# Tuning a nanobody against steroid Delta-isomerase

The target is bacterial steroid Delta-isomerase: MPDPVRMEAAVHEYVAAFADGSPERVAALFAEDATVEDPVGTPPHVGREAILVFYAESMKTGAKLTLEGPVRLTADHAVFPFSVHLHWEGSDKRVDVIDTFRFNENNQIIEMRAYFGPLNMHGFA

The starting nanobody, numbered sequentially along its chain: QLQLVESGGGLVQAGGSMRLSCAASRNIEYYLVGWHRQAPGKQRELVAKIFFDSTGYADSVKGRFTISRDNTKNTVYLQMNSLKVEDTAVYYCAAKSIFGGPRYWGQGTQVTVSS

Co-folded model of the target and the binder:
Amino acid sequence: MPDPVRMEAAVHEYVAAFADGSPERVAALFAEDATVEDPVGTPPHVGREAILVFYAESMKTGAKLTLEGPVRLTADHAVFPFSVHLHWEGSDKRVDVIDTFRFNENNQIIEMRAYFGPLNMHGFA
Amino acid sequence: QLQLVESGGGLVQAGGSMRLSCAASRNIEYYLVGWHRQAPGKQRELVAKIFFDSTGYADSVKGRFTISRDNTKNTVYLQMNSLKVEDTAVYYCAAKSIFGGPRYWGQGTQVTVSS
């Protein structure tokens, strides 16, 4: 069973890694064979190498994350609401997202899913 | 994996019209979708792009080409009017999420404009 204190700390580290612009810090949270589906319904990124590339590209927008409420914890999931603030094509954008992290027994993320749709995207029109 | 399949290319006389379609295997609402073209001996160039309701065009096609989408069919269209011999190229559909990840390409469709 993963440790709920470590699961919550991983969420704060995820947010801090974006503030630092460090995709390596994000990738380090994941298991070697982990997946990232962002948003849900798009092809997942499979394995730590692909995950590193994804977050490196995503951070080129200058994306910063703001937690919008408490982290919810289960036996092996952390679920949290946050907003993404980014600069794209000359103007500021915001996306309102819920992420789920599922953890393995070594307190690493094995599955990440991001929940948002077009109505959660602001400034893109 | 996101798959893109172009269709609608072929032979057309100068001054004619043609509509290209780009069908996606998944929802493409979150993707910046573009039509690119590559003429013989030339570099591939962006022709038109669409993201939600925002569109953009290369100067060489403004007023003649229109990009649009139908999210219920996961399809993006390129309406090409007043075609010129210079529009002869292989046309490619491409999609990339603004949040990161790979750019996906279709296999291309040939458009040939004859005088």
């Amino acid at each position: 069973m993963p440790d709920p204190v470590r699961m919550e700390a991983a969420v704060h580290e995820y947010v801090a890694a974006f503030a630092d612009g460090s995709p390596e810090r994000v990738a380090a949270l994941f298991a070697e064979d982990a997946t990232v589906e962002d948003p849900v319904g798009t092809p997942p990124h499979v394995g730590r190498e692909a995950i590193l590339v994804f977050y490196a590209e995503s951070m080129k927008t200058g994306a910063k994350l703001t937690l919008e409420g408490p982290v919810r914890l289960t036996a092996d999931h952390a679920v949290f609401p946050f907003s993404v603030h980014l600069h794209w094509e000359g103007s500021d954008k915001r996306v309102d997202v819920i992420d789920t992290f599922r953890f393995n027994e070594n307190n690493q993320i094995i599955e990440m899913r991001a929940y948002f749709g077009p109505l959660n995207m602001h400034g893109f029109a | 994996q996101l798959q893109l399949v172009e269709s609608g290319g072929g032979l057309v006389q100068a001054g004619g019209s043609m509509r290209l379609s780009c069908a996606a295997s998944r929802n493409i609402e979150y993707y910046l979708v573009g039509w690119h073209r590559q003429a013989p001996g030339k570099q591939r160039e962006l022709v038109a792009k669409i993201f939600f309701d925002s569109t953009g065009y290369a100067d060489s096609v403004k007023g003649r080409f229109t990009i649009s989408r139908d999210n219920t069919k996961n399809t993006v269209y390129l309406q090409m009017n007043s075609l010129k011999v210079e529009d002869t190229a292989v046309y490619y559909c491409a999609a990339k999420s603004i949040f990161g990840g790979p750019r996906y390409w279709g296999q291309g469709t040939q458009v040939t404009v004859s005088s």

All structures and binding effects here are computed rather than measured, so they may be mistaken.

## CDR3 and CDR2 against the target's helices

The first mutant swaps the binder's Gly100 to His, and the predicted outcome is a loss of affinity. This CDR3 glycine only grazes the target helix carrying Phe54, Glu57 and Ser58. A histidine ring may crowd that spot, but the mutant has no reliable pose to check.

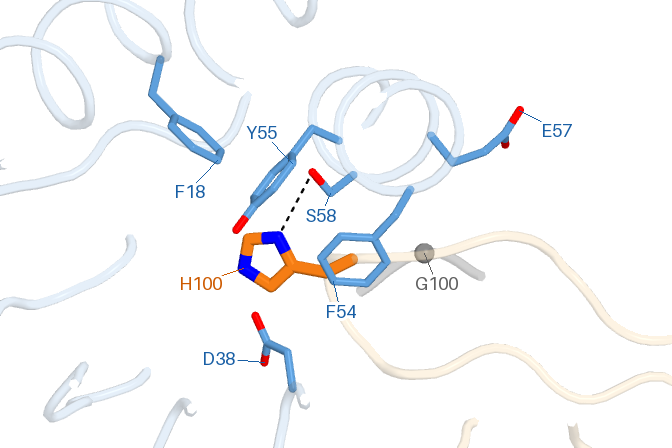
Gly100 to His, with the old residue in gray, the new in orange, and target residues including Phe54, Glu57 and Ser58 in blue. Throughout, dashed lines are the polar contacts of just the one model drawn; the text follows the consensus of the predictions, so the two can differ.

Swapping Lys49 to His together with Phe52 to Ser reduces predicted affinity. In the baseline, the best design so far, these CDR2 residues supply a salt bridge to target Glu89 and a ring against target Pro118, Met121 and Phe124. The swaps give up charge and hydrophobic surface, but the pose is uncertain and either could be responsible.

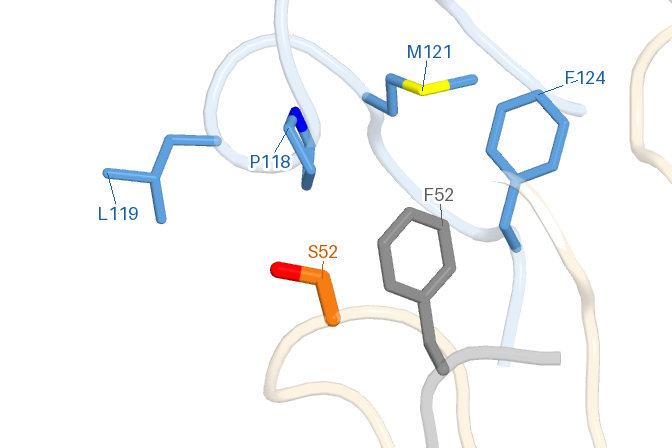
Phe52 to Ser near target Pro118, Met121 and Phe124.

With Phe99 to Trp and Gly101 to Val, computed affinity rises, and this becomes the baseline. In CDR3, Phe99 lay against target Val95, Phe116 and Met121. Tryptophan keeps Phe116, reaches Phe54, Val84 and Leu86, hydrogen-bonds to Asp38 and forms a backbone hydrogen bond with Ser58. Its large ring and NH donor seem suited to a greasy pocket containing an acid.

Val101 trades glycine's backbone hydrogen bond to target Glu57 for packing against Phe54 and Glu57. Elsewhere in the binder, Phe51 and Ile98 gain contacts while Tyr30 and Phe52 lose some. Neither swap can take sole credit.

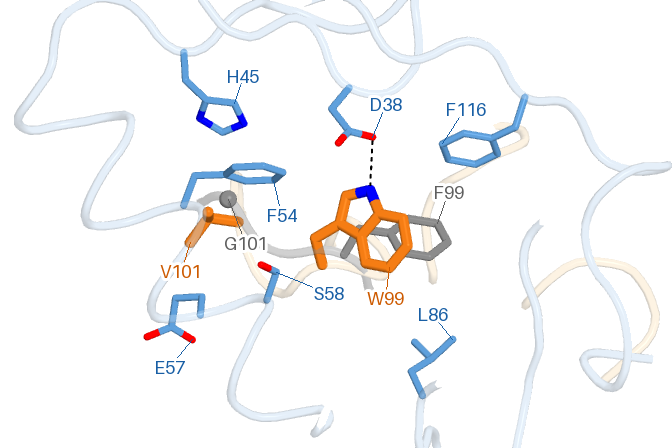
Phe99 to Trp and Gly101 to Val among target Asp38, Phe54, Glu57 and Phe116.

## The Asp38 pocket and Trp88 on the target

Pairing Leu32 to Ile with Trp99 to Leu weakens predicted engagement. The baseline's Leu32, in CDR1, rests against target Trp88, while Trp99 occupies the pocket. Leucine has neither tryptophan's reach nor its side-chain donor, though this double mutant, with no dependable pose, cannot separate the swaps.

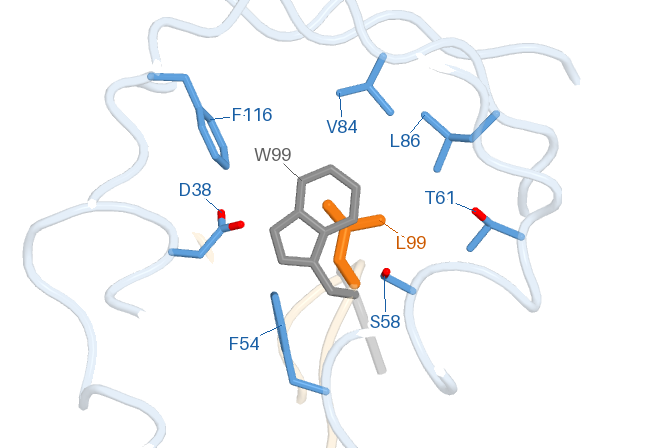
Trp99 to Leu near target Asp38, Phe54 and Phe116.

If the binder takes Trp99 to Ser alone, the complex is expected to be less stable. No convincing pose emerges. Serine can donate a hydrogen bond, but it is probably too short to reach target Asp38 or fill the hydrophobic space around it.

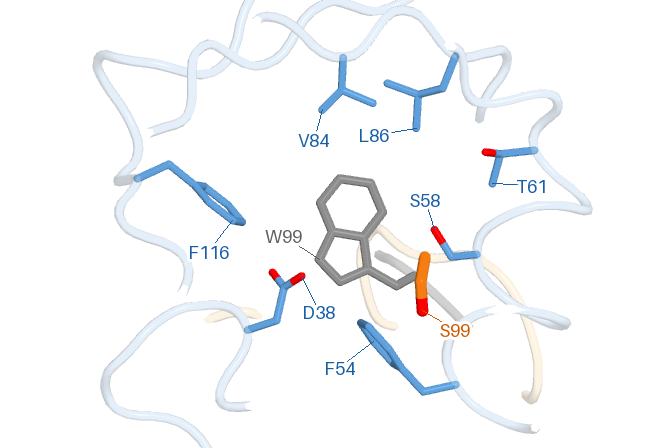
Trp99 to Ser near target Asp38, Val84 and Leu86.

For Leu32 to Ile alone, the prediction is essentially no change in affinity, so leucine stays. Both isomers pack against target Trp88. This points to Trp99 to Leu as the likely problem in the earlier pair.

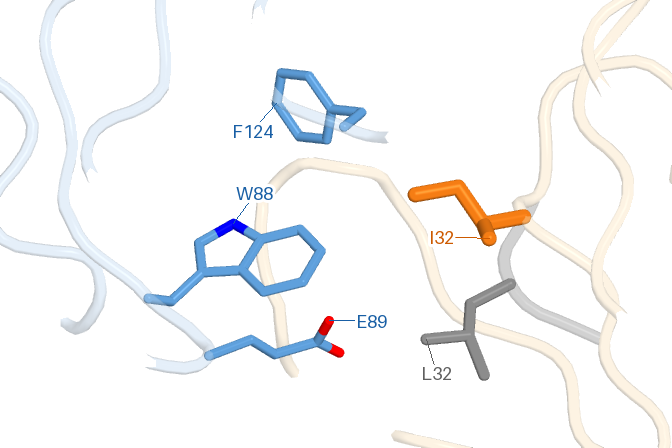
Leu32 to Ile beside target Trp88 and Glu89.

The Trp99 to Ile swap lowers predicted affinity and leaves the pose unresolved. Isoleucine is hydrophobic but compact, and its side chain cannot hydrogen-bond to target Asp38. Taken with leucine and serine, it suggests that neither greasiness nor a small donor can replace the indole ring.

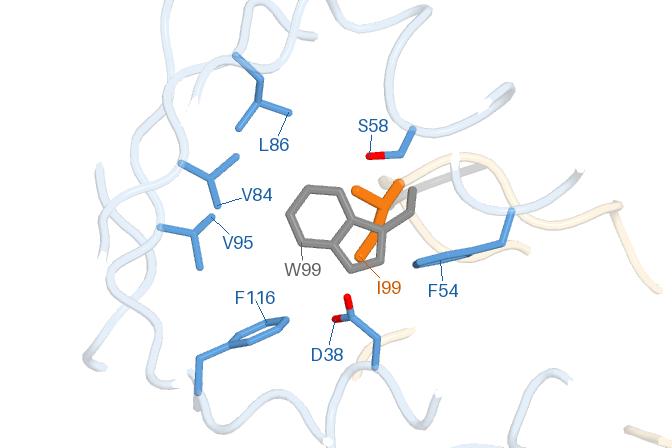
Trp99 to Ile near target Asp38, Val95 and Phe116.

## CDR1 and the flanks of the binder's Trp99

With Tyr31 to Pro, computed affinity falls far below the baseline. This CDR1 tyrosine only brushes target Thr42 and Pro43, so its contacts hardly explain the drop. Proline restricts the backbone and removes its NH, which may distort the loop, though no trustworthy pose confirms this.

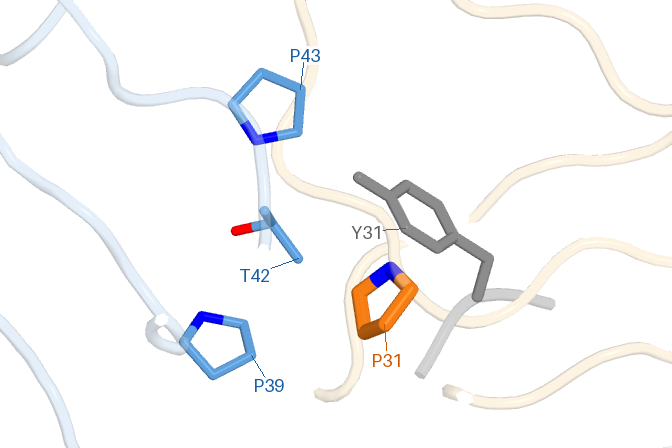
Tyr31 to Pro near target Pro39, Thr42 and Pro43.

Val101 to Ser leaves predicted engagement comparable to the baseline, and valine is retained. Valine's packing against target Phe54 and Glu57 disappears and serine finds no lasting partner, while the binder's Leu32 picks up target Glu89. The valine side chain apparently contributes little.

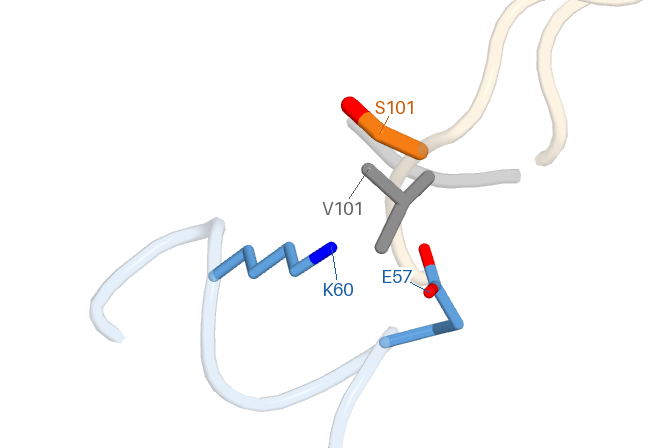
Val101 to Ser near target Glu57 and Lys60, with the old binder overlaid on the new pose.

Give the binder Leu32 to Val and Ile98 to Thr, and the modelled complex is far less stable. Leu32 had touched target Trp88, and Ile98 target Phe116 and Met121. Shortening one hydrophobic side chain and making the other polar could weaken both patches, but the new contacts are unknown and the blame cannot be divided.

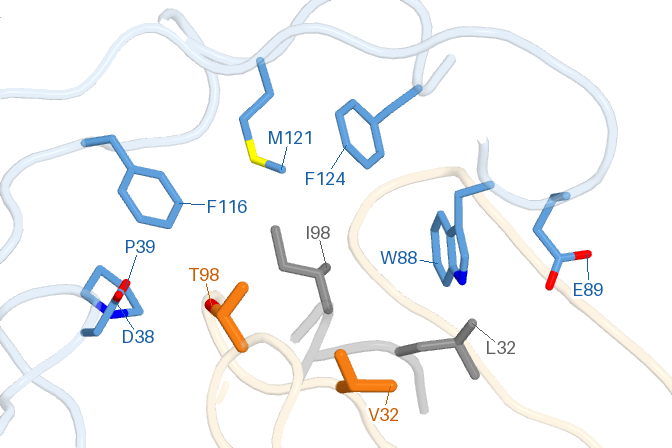
Leu32 to Val and Ile98 to Thr near target Trp88, Phe116 and Met121.

For Gly100 to Ser, the predicted outcome is a gain of affinity, and the swap joins the baseline. Glycine had no persistent contact here, whereas Ser100 makes a backbone hydrogen bond to target Trp88. A small side chain may settle the loop where histidine, tried in the starting design, was perhaps too bulky.

The surroundings shift too. Binder Tyr30 regains target Phe116, and binder Leu32 and Lys96 pack against target Glu89. Binder Lys49 loses its salt bridge, and Val101 its packing against target Glu57.

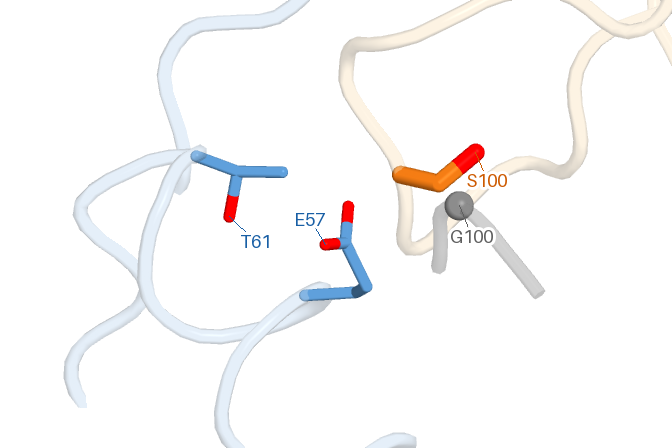
Gly100 to Ser near target Glu57 and Thr61.

## Around the target's Trp88, Glu89 and Met121

The Ile98 to Val swap reduces predicted affinity. Isoleucine makes a backbone hydrogen bond to target Trp88 and leans on Phe116 and Met121. Valine touches Trp88, Met121 and Phe124 but loses that bond, and both it and binder Tyr30 let go of Phe116. One extra carbon seems to help seat the loop.

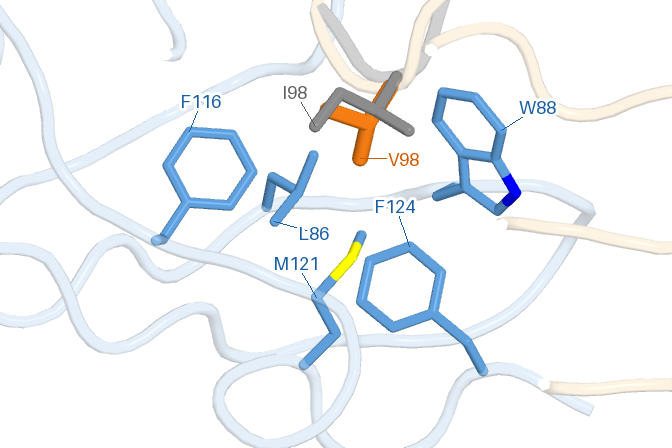
Ile98 to Val among target Trp88, Phe116, Met121 and Phe124.

With Lys96 to Leu, computed affinity roughly matches the baseline, which keeps lysine. Leucine preserves this CDR3 position's packing against target Trp88 and Glu89 but cannot form the salt bridge to Glu89. The packing may matter more than the charge.

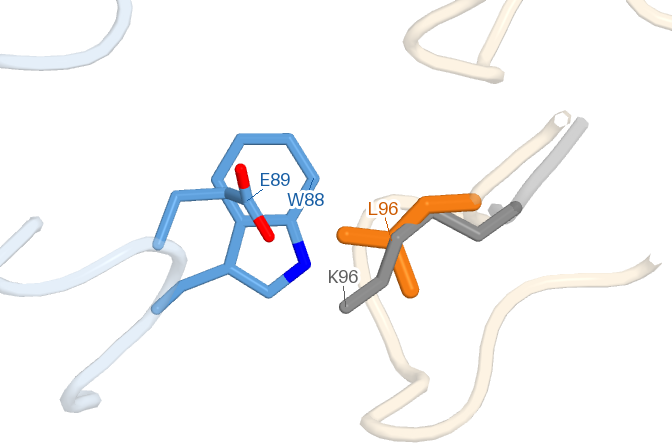
Lys96 to Leu beside target Trp88 and Glu89.

Leu32 to Val on its own weakens predicted engagement. Valine still meets target Trp88 but no longer reaches Glu89. Binder Lys96 loses both of those partners, although Lys49 recovers its salt bridge. Since isoleucine is tolerated, the trouble is probably valine's smaller size rather than its branching.

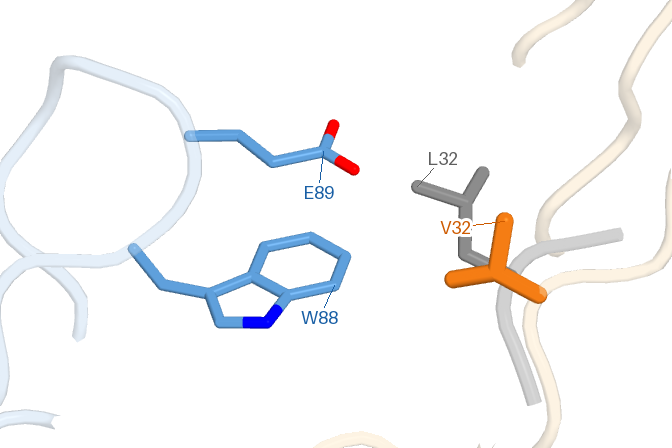
Leu32 to Val beside target Trp88 and Glu89.

If the binder acquires Phe52 to Arg and Arg103 to Lys, the complex is expected to be less stable. Arg52 keeps contact with target Pro118 and hydrogen-bonds to its backbone, but loses phenylalanine's contact with Met121. In CDR3, Lys103 fails to hold arginine's salt bridge to target Glu89.

Binder Ile98 gains packing against target Trp88, but the binder also loses Lys96's salt bridge, Ser100's backbone hydrogen bond and Trp99's packing against target Ser58. Either swap could be behind these changes.

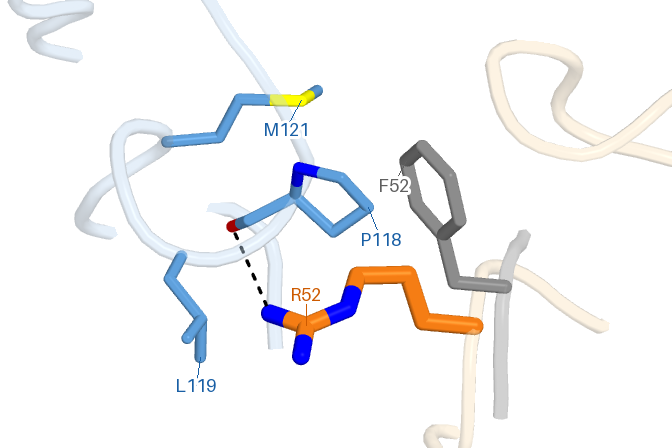
Phe52 to Arg near target Pro118, Leu119 and Met121.

## The target's Glu57 and its Pro39 loop

For Pro102 to Ser, the prediction is a large gain of affinity, making this the baseline. The CDR3 proline simply rested against target Glu57, whereas serine hydrogen-bonds to it through both backbone and side chain. Binder Ser100 and Val101 now bond to Glu57 too, although Trp99 loses its packing against target Ser58. Replacing proline frees a backbone NH and adds a hydroxyl, plausibly letting the loop cradle the acid.

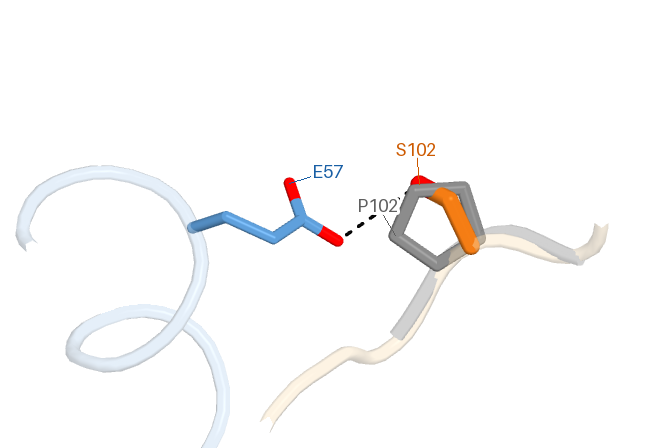
Pro102 to Ser beside target Glu57.

The Tyr30 to Leu swap sharply reduces predicted affinity. This CDR1 tyrosine spans target Pro39, Thr42, Phe116 and Met121, while leucine reaches only Pro39. Binder Phe51 also loses target Trp88. The long aromatic side chain appears to bridge two target loops in a way leucine cannot.

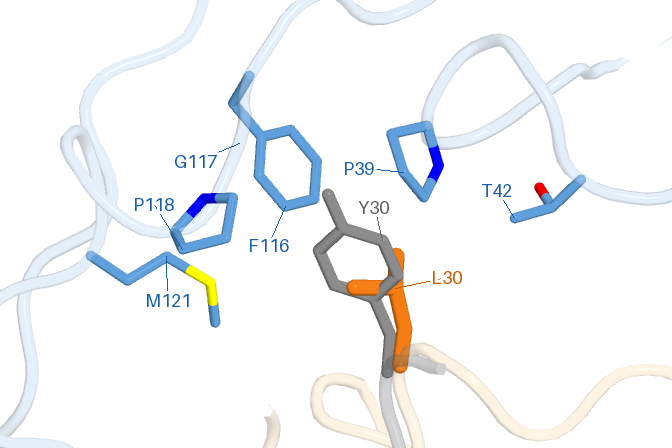
Tyr30 to Leu among target Pro39, Thr42, Phe116 and Met121.

## The whole interface

The best design carries Phe99 to Trp, Gly100 to Ser, Gly101 to Val and Pro102 to Ser. Its predicted binding is far better than the starting nanobody's, and its interface is modelled with confidence.

Its sequence: QLQLVESGGGLVQAGGSMRLSCAASRNIEYYLVGWHRQAPGKQRELVAKIFFDSTGYADSVKGRFTISRDNTKNTVYLQMNSLKVEDTAVYYCAAKSIWSVSRYWGQGTQVTVSS

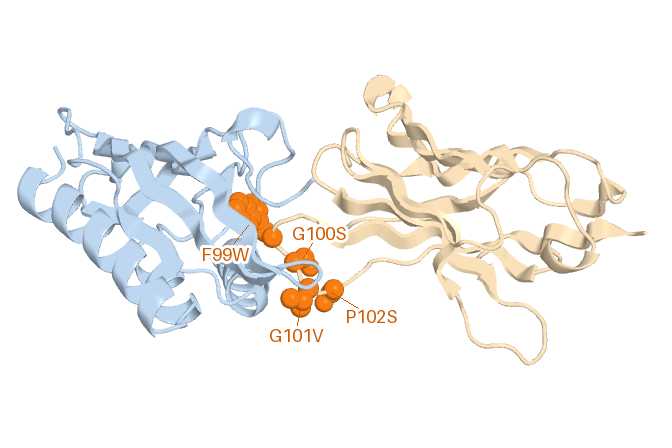
The final complex, with the target pale blue, the binder pale orange and the changed side chains as orange spheres.

The predictions favor a binder anchored by CDR3. Tryptophan at 99 fills the target's hydrophobic pocket and bonds to its Asp38, while isoleucine at 98 covers target Phe116 and Met121. Serines at 100 and 102 support hydrogen bonds to target Trp88 and Glu57. In CDR1, the preference is for tyrosine at 30 and leucine or isoleucine at 32. Positions 96 and 101 look more forgiving, accepting leucine and serine respectively in the baselines where they were tried.

The same predictions argue against smaller side chains at binder positions 30, 32, 98 and 99, histidine at 100, and proline at 31 or 102. They also favor keeping the binder's Phe52 against target Pro118 and Met121, though less certainly, because it was only ever changed alongside another residue.